# Changing a nanobody against PilT

The target is the twitching motility protein PilT from unclassified Euryarchaeota, possibly a single domain of it.

Target sequence: MIVILDSNALIMVFQFRINLESELNRILGSYEIVVPSTIKKELKTLKDKHAKIALSFSERYRTISANGNPDDSIIELAEKEKGVVVTNDRILKKRLREKNIPVVYLRGKNHLEIEGRV

Starting nanobody, numbered sequentially along the chain: EVQLVESGGGLVQAGGSLRLSCAASGSLSSIHYMGWYRQAPGKQRVVVASISDDGITYYSNSVKGRFTISRDNAKNTVYLQMNSLKPEDTAVYYCWLVTSDIDEYWGQGTQVTVSS

A model of the two together, with the target as the first chain:
């Protein structure tokens, strides 16, 4: 099962000191974390320190080639691979849930929860 | 005012071992992540290994089982034990750290050369 990260999922690791793997291990069984190339491009365009550090940190995860805008590329990849998406963006979450794609999100600024069935 | 002092690089024959260390000094808050990245000639810098302040480690697939990362929180120092070195490990190795205040620091790099 693949777990797809958007930009704010990577940023929250540093913004809120979230241990991403620890939380995903608790919520999910077997998974692989991936980052679409569109998300890496998005992070490169941002000039704040959270985005630069998130990009450096993301090099530990496999990059999957993707095209188009970041949100569309995440939905497309999640449908194709029957994946789970980590995002804190309410609009993207709504679009994913309308397609029955499970969403992992930050709650209470200190832990992750999942909405939808894997 | 923050200084990263890297040591332990050099030339070694294939199958050999090296131990890298990186000590952080100066006015910095507690260190959340420490790690090592490497850059081979003509290639992008890529992650080798990292370790969090609570001891959670990461290793790239190319180094698993051969490299061991550790840290000494009292000395703000990170170590990389590199065993069974291969010519493919030849690169400039960069110390990397992120503080709890979300400041990122990189070392100047130390050359590791593995001869066949």
């Amino acid at each position: 099962m693949i777990v797809i990260l958007d930009s704010n999922a990577l940023i929250m690791v540093f913004q809120f000191r979230i241990n991403l793997e620890s939380e995903l291990n608790r919520i999910l069984g077997s998974y692989e974390i991936v980052v679409p190339s569109t998300i890496k491009k998005e992070l490169k365009t941002l000039k704040d320190k959270h985005a630069k550090i998130a990009l450096s940190f993301s090099e530990r995860y496999r990059t999957i080639s993707a095209n188009g805008n970041p949100d569309d590329s995440i939905i497309e990849l999640a449908e194709k691979e029957k994946g789970v998406v980590v995002t804190n963006d309410r609009i993207l979450k709504k679009r994913l849930r309308e397609k029955n794609i499970p969403v992992v999100y930050l709650r209470g600024k200190n832990h992750l929860e999942i909405e939808g069935r894997v | 005012e923050v200084q990263l002092v890297e040591s332990g690089g050099g030339l070694v024959q294939a199958g050999g071992s090296l131990r890298l260390s990186c000590a952080a000094s100066g006015s910095l808050s507690s260190i959340h992540y420490m790690g090592w990245y490497r850059q081979a000639p003509g290639k992008q810098r890529v992650v080798v290994a990292s370790i969090s302040d609570d001891g959670i480690t990461y290793y790239s697939n190319s180094v698993k089982g051969r490299f061991t990362i550790s840290r000494d929180n009292a000395k703000n120092t990170v170590y990389l034990q590199m065993n069974s070195l291969k010519p493919e490990d030849t690169a400039v190795y960069y110390c990397w750290l992120v503080t709890s205040d979300i400041d990122e620091y990189w070392g100047q790099g130390t050359q590791v050369t593995v001869s066949s």

Every structure and binding outcome here comes from computation, and none from measurement.

## E104N

The binder's E104, in CDR3, rests against target I53 and hydrogen-bonds to target S56. What does E104N do to predicted binding?

It impairs it greatly, leaving no reliable placement of the nanobody. Asparagine is shorter and uncharged, so it may lack the reach or charge this spot needs. The starting design remains the reference.

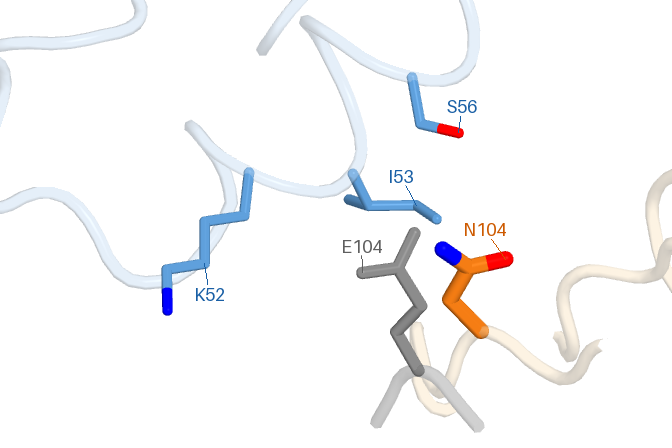
E104N beside target K52, I53 and S56, with the old side chain gray, the new one orange and target residues blue. The close-ups each come from a single predicted structure, whose polar contacts are dashed; the text counts only contacts that most of the models share.

## Y58L + E104M

The binder's Y58, in CDR2, lies against target R60 and hydrogen-bonds to its backbone, while E104 meets target I53 and S56. What is the predicted outcome of making both aliphatic?

A large reduction, with no dependable complex. Leucine lacks tyrosine's hydroxyl and methionine lacks glutamate's carboxylate, so either could be responsible.

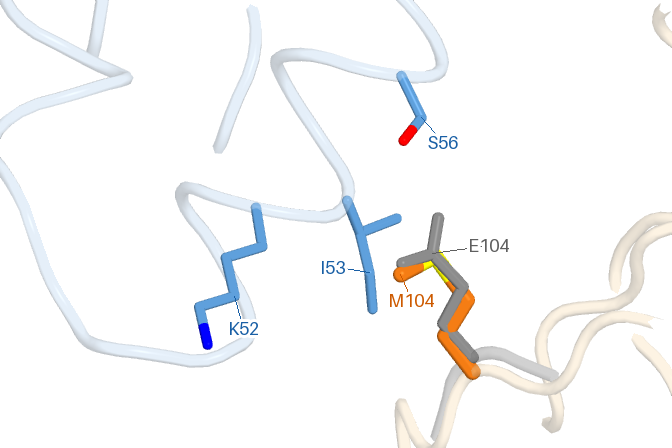
E104M near target K52, I53 and S56, with the variant laid onto the earlier design's pose.

## H32Y + I102V

In the binder, H32 of CDR1 leans on target R17, and I102 of CDR3 contacts target F14, K49 and H50. How should this pair compare with the reference?

Binding is likely improved, and this becomes the reference. Y32 keeps R17, adds F14 and hydrogen-bonds to the backbone of target V13. V102 retains F14 and H50, and binder S100 gains a hydrogen bond to R17. Tyrosine's longer reach is a plausible cause, though this trial cannot separate the changes.

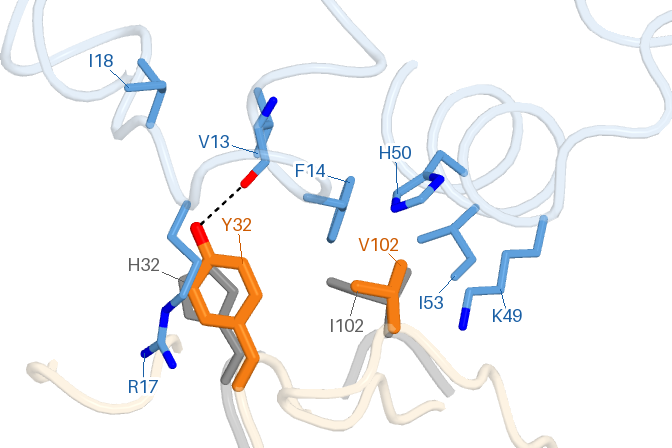
H32Y and I102V among target V13, F14, R17, I18, K49, H50 and I53.

## W96Q

The binder's W96, in CDR3, only grazes target I53, S56, F57 and R60. Does glutamine here affect predicted binding?

It impairs it severely. Q96 just brushes I53 and S56. Despite new contacts elsewhere, binder Y33 loses target F57, and binder Y37 loses its hydrogen bond to the S56 backbone. The bulky tryptophan may hold its neighbours in position.

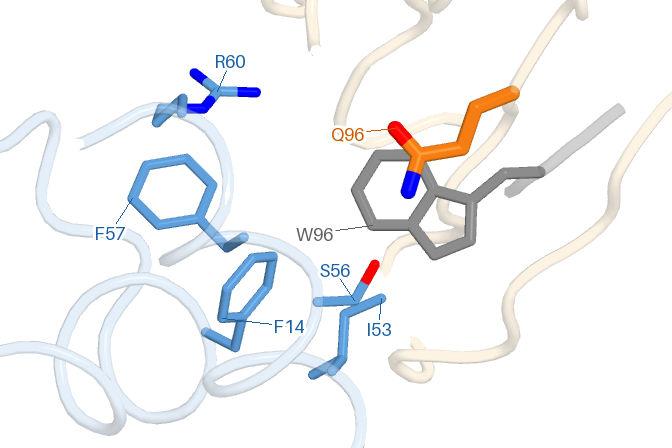
W96Q facing target F14, I53, S56, F57 and R60.

## W96L + D103Y

Along with that lightly touching W96, this trial replaces binder D103, which forms a salt bridge with target K49. What outcome is expected?

A large reduction, and the complex cannot be modelled with confidence. Leucine is greasy but smaller than tryptophan, and tyrosine cannot pair charges with lysine. Either loss might suffice.

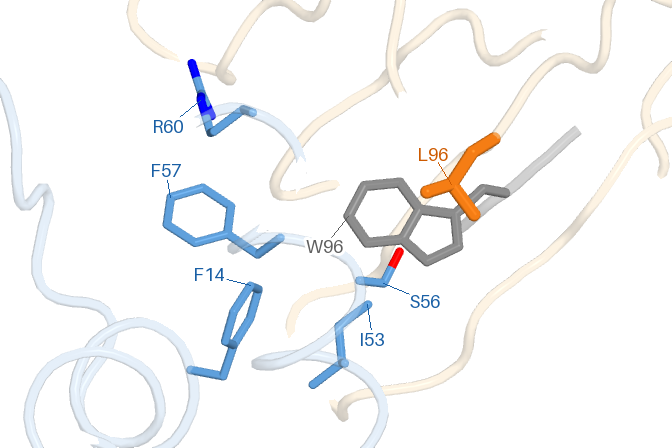
W96L facing target F14, I53, S56, F57 and R60.

## Y32F + D103S

Binder Y32 bonds to the target's V13 backbone and contacts F14 and R17, while binder D103 pairs with target K49. How do phenylalanine and serine fare against the reference?

Binding is likely impaired. F32 lies against V13, F14 and R17 without the hydrogen bond, and S103 makes no lasting contact. Binder S100 and D101 also lose their bonds to R17 and K49. New CDR2 contacts with target N19, E21 and S22 apparently do not compensate.

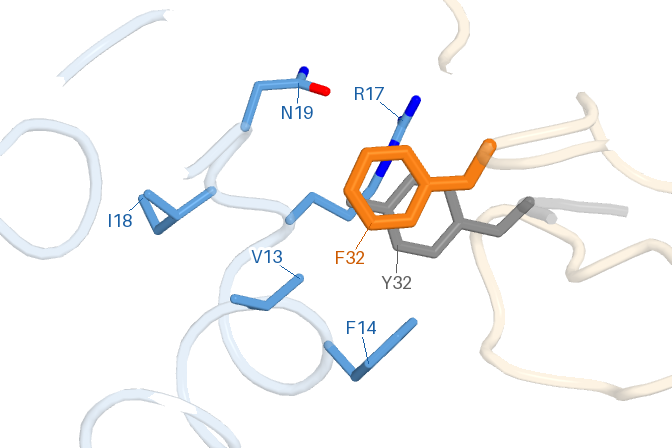
Y32F beside target V13, F14, R17, I18 and N19.

## Y32I + D53E

Binder Y32 and D53 share target R17, the first through its ring and the second through a salt bridge. What do isoleucine and glutamate do to predicted binding?

They impair it. I32 only skims target F14 and R17, E53 finds no stable partner, and binder S100 loses its bond to R17. Keeping a negative charge does not preserve the salt bridge in this combination.

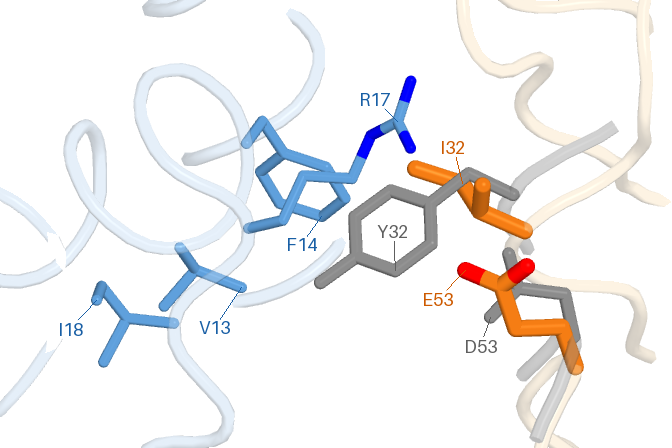
Y32I and D53E around target V13, F14, R17 and I18.

## I56P + Y58H

In the binder's CDR2, I56 brushes target N19, and Y58 rests against target R60. What is the computed outcome of changing both?

A reduction. P56 still brushes N19 and H58 still meets R60, so the contacts do not explain it. Proline might constrain the backbone, or the smaller ring might fit less well.

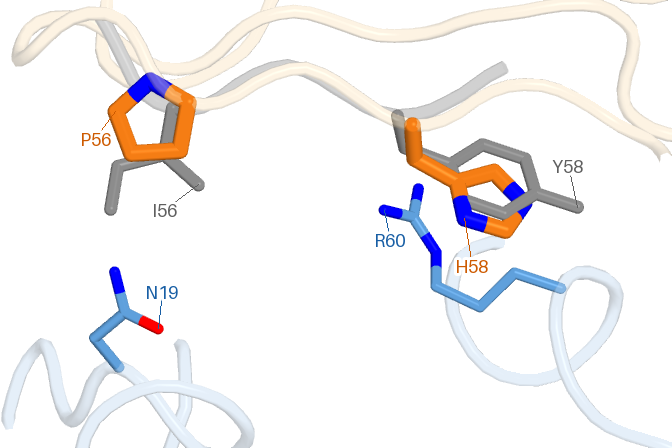
I56P and Y58H with target N19 and R60.

## Y32I

Binder Y32, which touches target V13, F14 and R17, now changes alone. Where should that leave binding relative to the reference?

Likely impaired. I32 keeps only R17, and binder D53 and S100 both lose their bonds to that arginine. The salt bridge thus disappears even without D53E, suggesting that tyrosine helps hold R17 where its other partners can reach it.

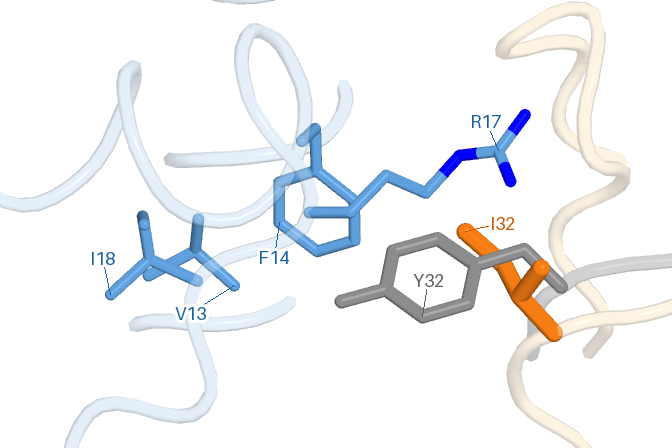
Y32I beside target V13, F14, R17 and I18.

## V102D

Binder V102 sits against target F14 and H50, close to K49. What does a negative charge here do to predicted binding?

It impairs it, and the nanobody adopts a different pose. D102 contacts target K47, D48 and K49, making a salt bridge to K49 and a hydrogen bond to its backbone. Those bonds seem a poor trade for the original nonpolar fit.

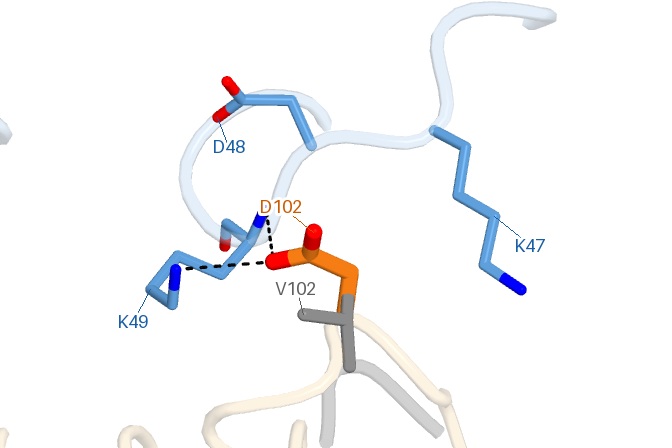
V102D near target K47, D48 and K49, with the old binder laid onto the new pose.

## S52N

Binder S52, in CDR2, has no consistent contact with the target. What is the predicted outcome of asparagine here?

An improvement, so S52N joins H32Y and I102V in the reference. N52 makes only glancing contact with target N19, too little to explain the gain. It may help shape the loop carrying binder D53.

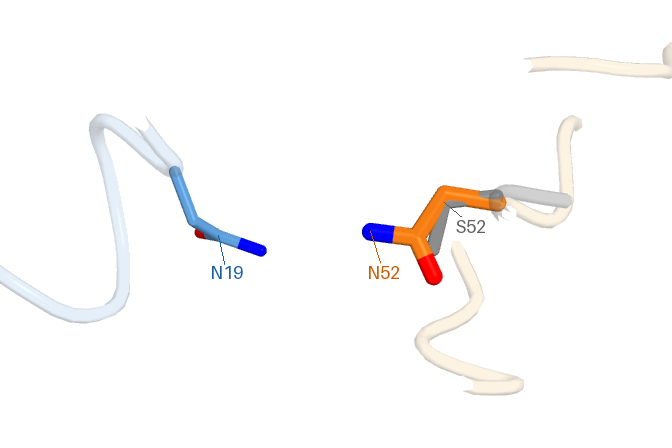
S52N near target N19.

## Y58I + V98F

Binder Y58 contacts target R60 and bonds to its backbone, while binder V98, in CDR3, nestles against target F14 and I53. How should this pair compare with the new reference?

Binding is likely far weaker, and no trustworthy pose emerges. Isoleucine gives up the ring and hydroxyl, and phenylalanine may crowd a space that valine fits. Their shares are unknown.

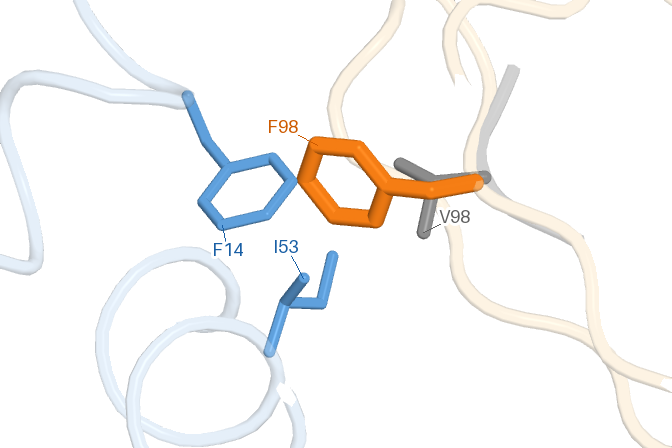
V98F by target F14 and I53, with the variant laid onto the earlier design's pose.

## Y33L

Binder Y33, in CDR1, lies against target F14 and F57. Does leucine alter predicted binding?

It impairs it. L33 still touches both, but binder S100 loses its bond to target R17. A flat aromatic ring probably suits these phenylalanines better than a branched chain does.

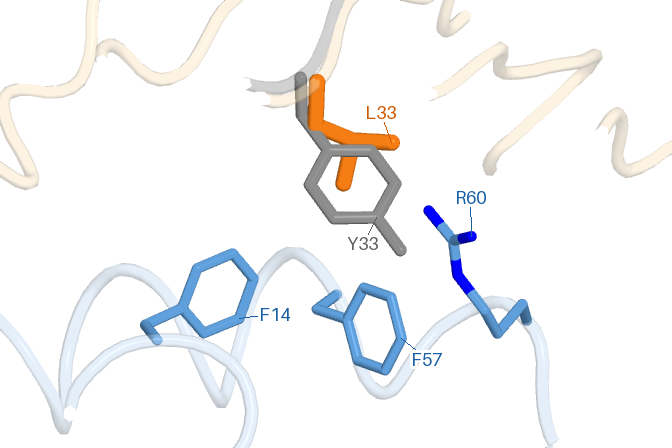
Y33L with target F14, F57 and R60.

## N52Y + E104F

Binder N52 grazes target N19, and binder E104 meets target I53 and S56. What is the expected outcome of an aromatic ring at each?

A large reduction, with the docking left uncertain. Phenylalanine cannot make glutamate's hydrogen bond, which fits the earlier losses at 104, although Y52 may contribute too.

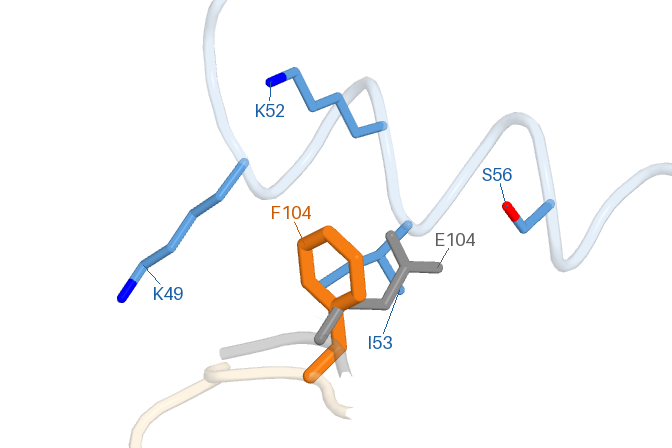
E104F beside target K49, K52, I53 and S56.

## Y32T + S100Q

Binder Y32 spans target V13, F14 and R17, and binder S100 hydrogen-bonds to that same arginine. How do threonine and glutamine compare with the reference?

Binding is likely much impaired. Both new residues merely skim R17, and binder framework residues V46 and V47 lose their contacts with target E59. A looser hold on R17 may shift the whole nanobody.

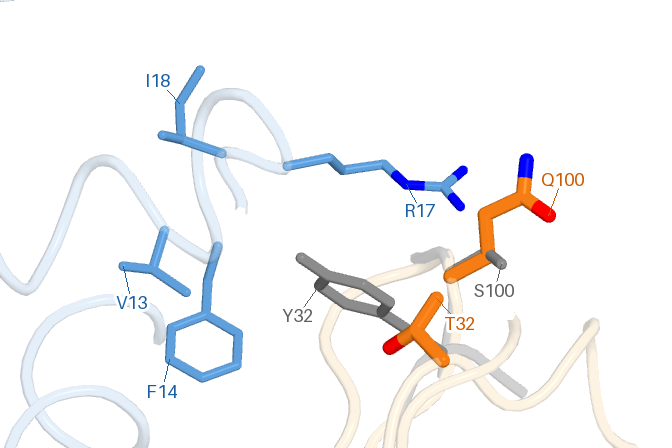
Y32T and S100Q around target V13, F14, R17 and I18.

## Y32W + E104Y

Binder Y32 hydrogen-bonds to the target's V13 backbone, and binder E104 to target S56. What do larger side chains that can still hydrogen-bond do to predicted binding?

They impair it greatly, and no convincing complex results. Their polar atoms probably fall in the wrong places. Since E104N alone was so costly, this says little about tryptophan at 32.

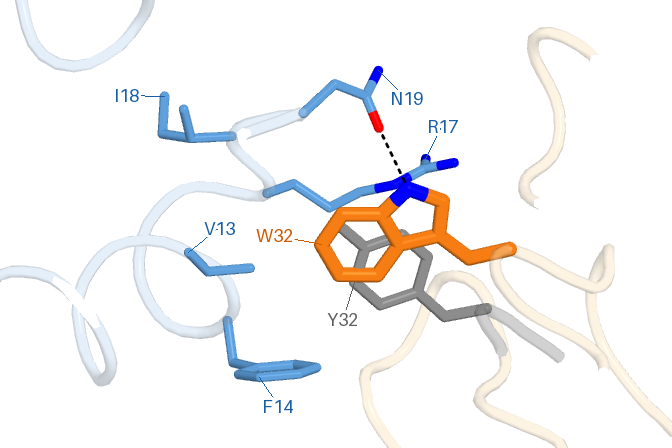
Y32W beside target V13, F14, R17, I18 and N19.

## V102I

In the current reference, binder V102 rests against target H50. What is the predicted outcome of restoring isoleucine?

No meaningful shift, so the reference keeps valine. I102 contacts target F14 instead, and binder S100 gains a backbone hydrogen bond to target R17. Either side chain seems to serve, suggesting that H32Y supplied the earlier paired gain.

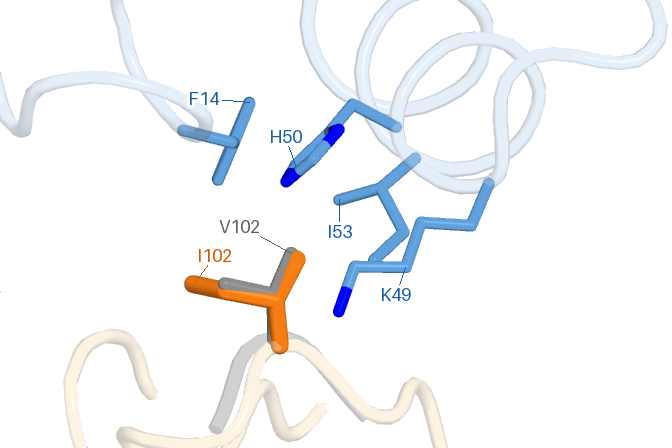
V102I among target F14, K49, H50 and I53.

## Y32L + W96Y

Binder Y32 engages target V13, F14 and R17, while binder W96 lightly touches target F14, I53, S56, F57 and R60. How should leucine and tyrosine fare against the reference?

Binding is likely far poorer, with no credible placement. Leucine lacks the ring and hydroxyl at 32, and tyrosine may not fill tryptophan's space. Both positions have been sensitive alone, so either could be the cause.

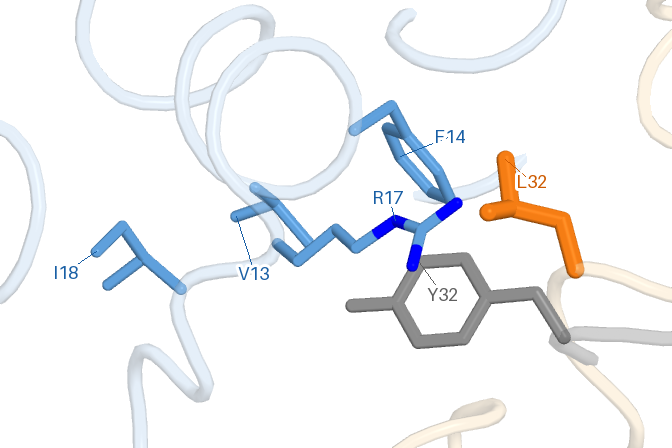
Y32L beside target V13, F14, R17 and I18.

## What PilT wants from a binder

The best design overall carries H32Y + S52N + I102V. It is predicted to bind far better than the start, through a confidently modelled interface.

Final sequence: EVQLVESGGGLVQAGGSLRLSCAASGSLSSIYYMGWYRQAPGKQRVVVASINDDGITYYSNSVKGRFTISRDNAKNTVYLQMNSLKPEDTAVYYCWLVTSDVDEYWGQGTQVTVSS

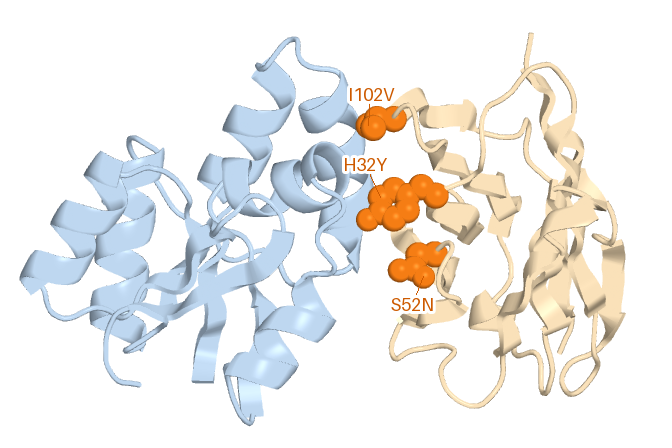
The final complex, with the target pale blue, the binder pale orange and side chains that differ from the start as orange spheres.

Around target V13, F14 and R17, the predictions favor tyrosine at binder position 32, offering a ring for packing and a hydroxyl for hydrogen bonding. Binder D53 and S100 complete the hold on R17. Nearby they prefer asparagine to serine at 52, for unclear reasons.

On the target's nonpolar patch of F14, I53 and F57, they favor the binder's aromatic Y33 and bulky W96, however light the tryptophan's contacts look. Valine or isoleucine suits 102, and E104 supplies packing against target I53 and a bond to target S56.

The modelled interface also uses binder V98 against target F14 and I53, D103 paired with target K49, and Y58 against target R60. These were changed only in pairs, so the case for each is weaker. The binder's Y37, V46, V47, S50 and D101 add contacts that no trial tests directly.

The predictions argue against shrinking the aromatic residues at 32, 33 and 96, replacing E104, or putting a negative charge at 102, even when it gains a salt bridge.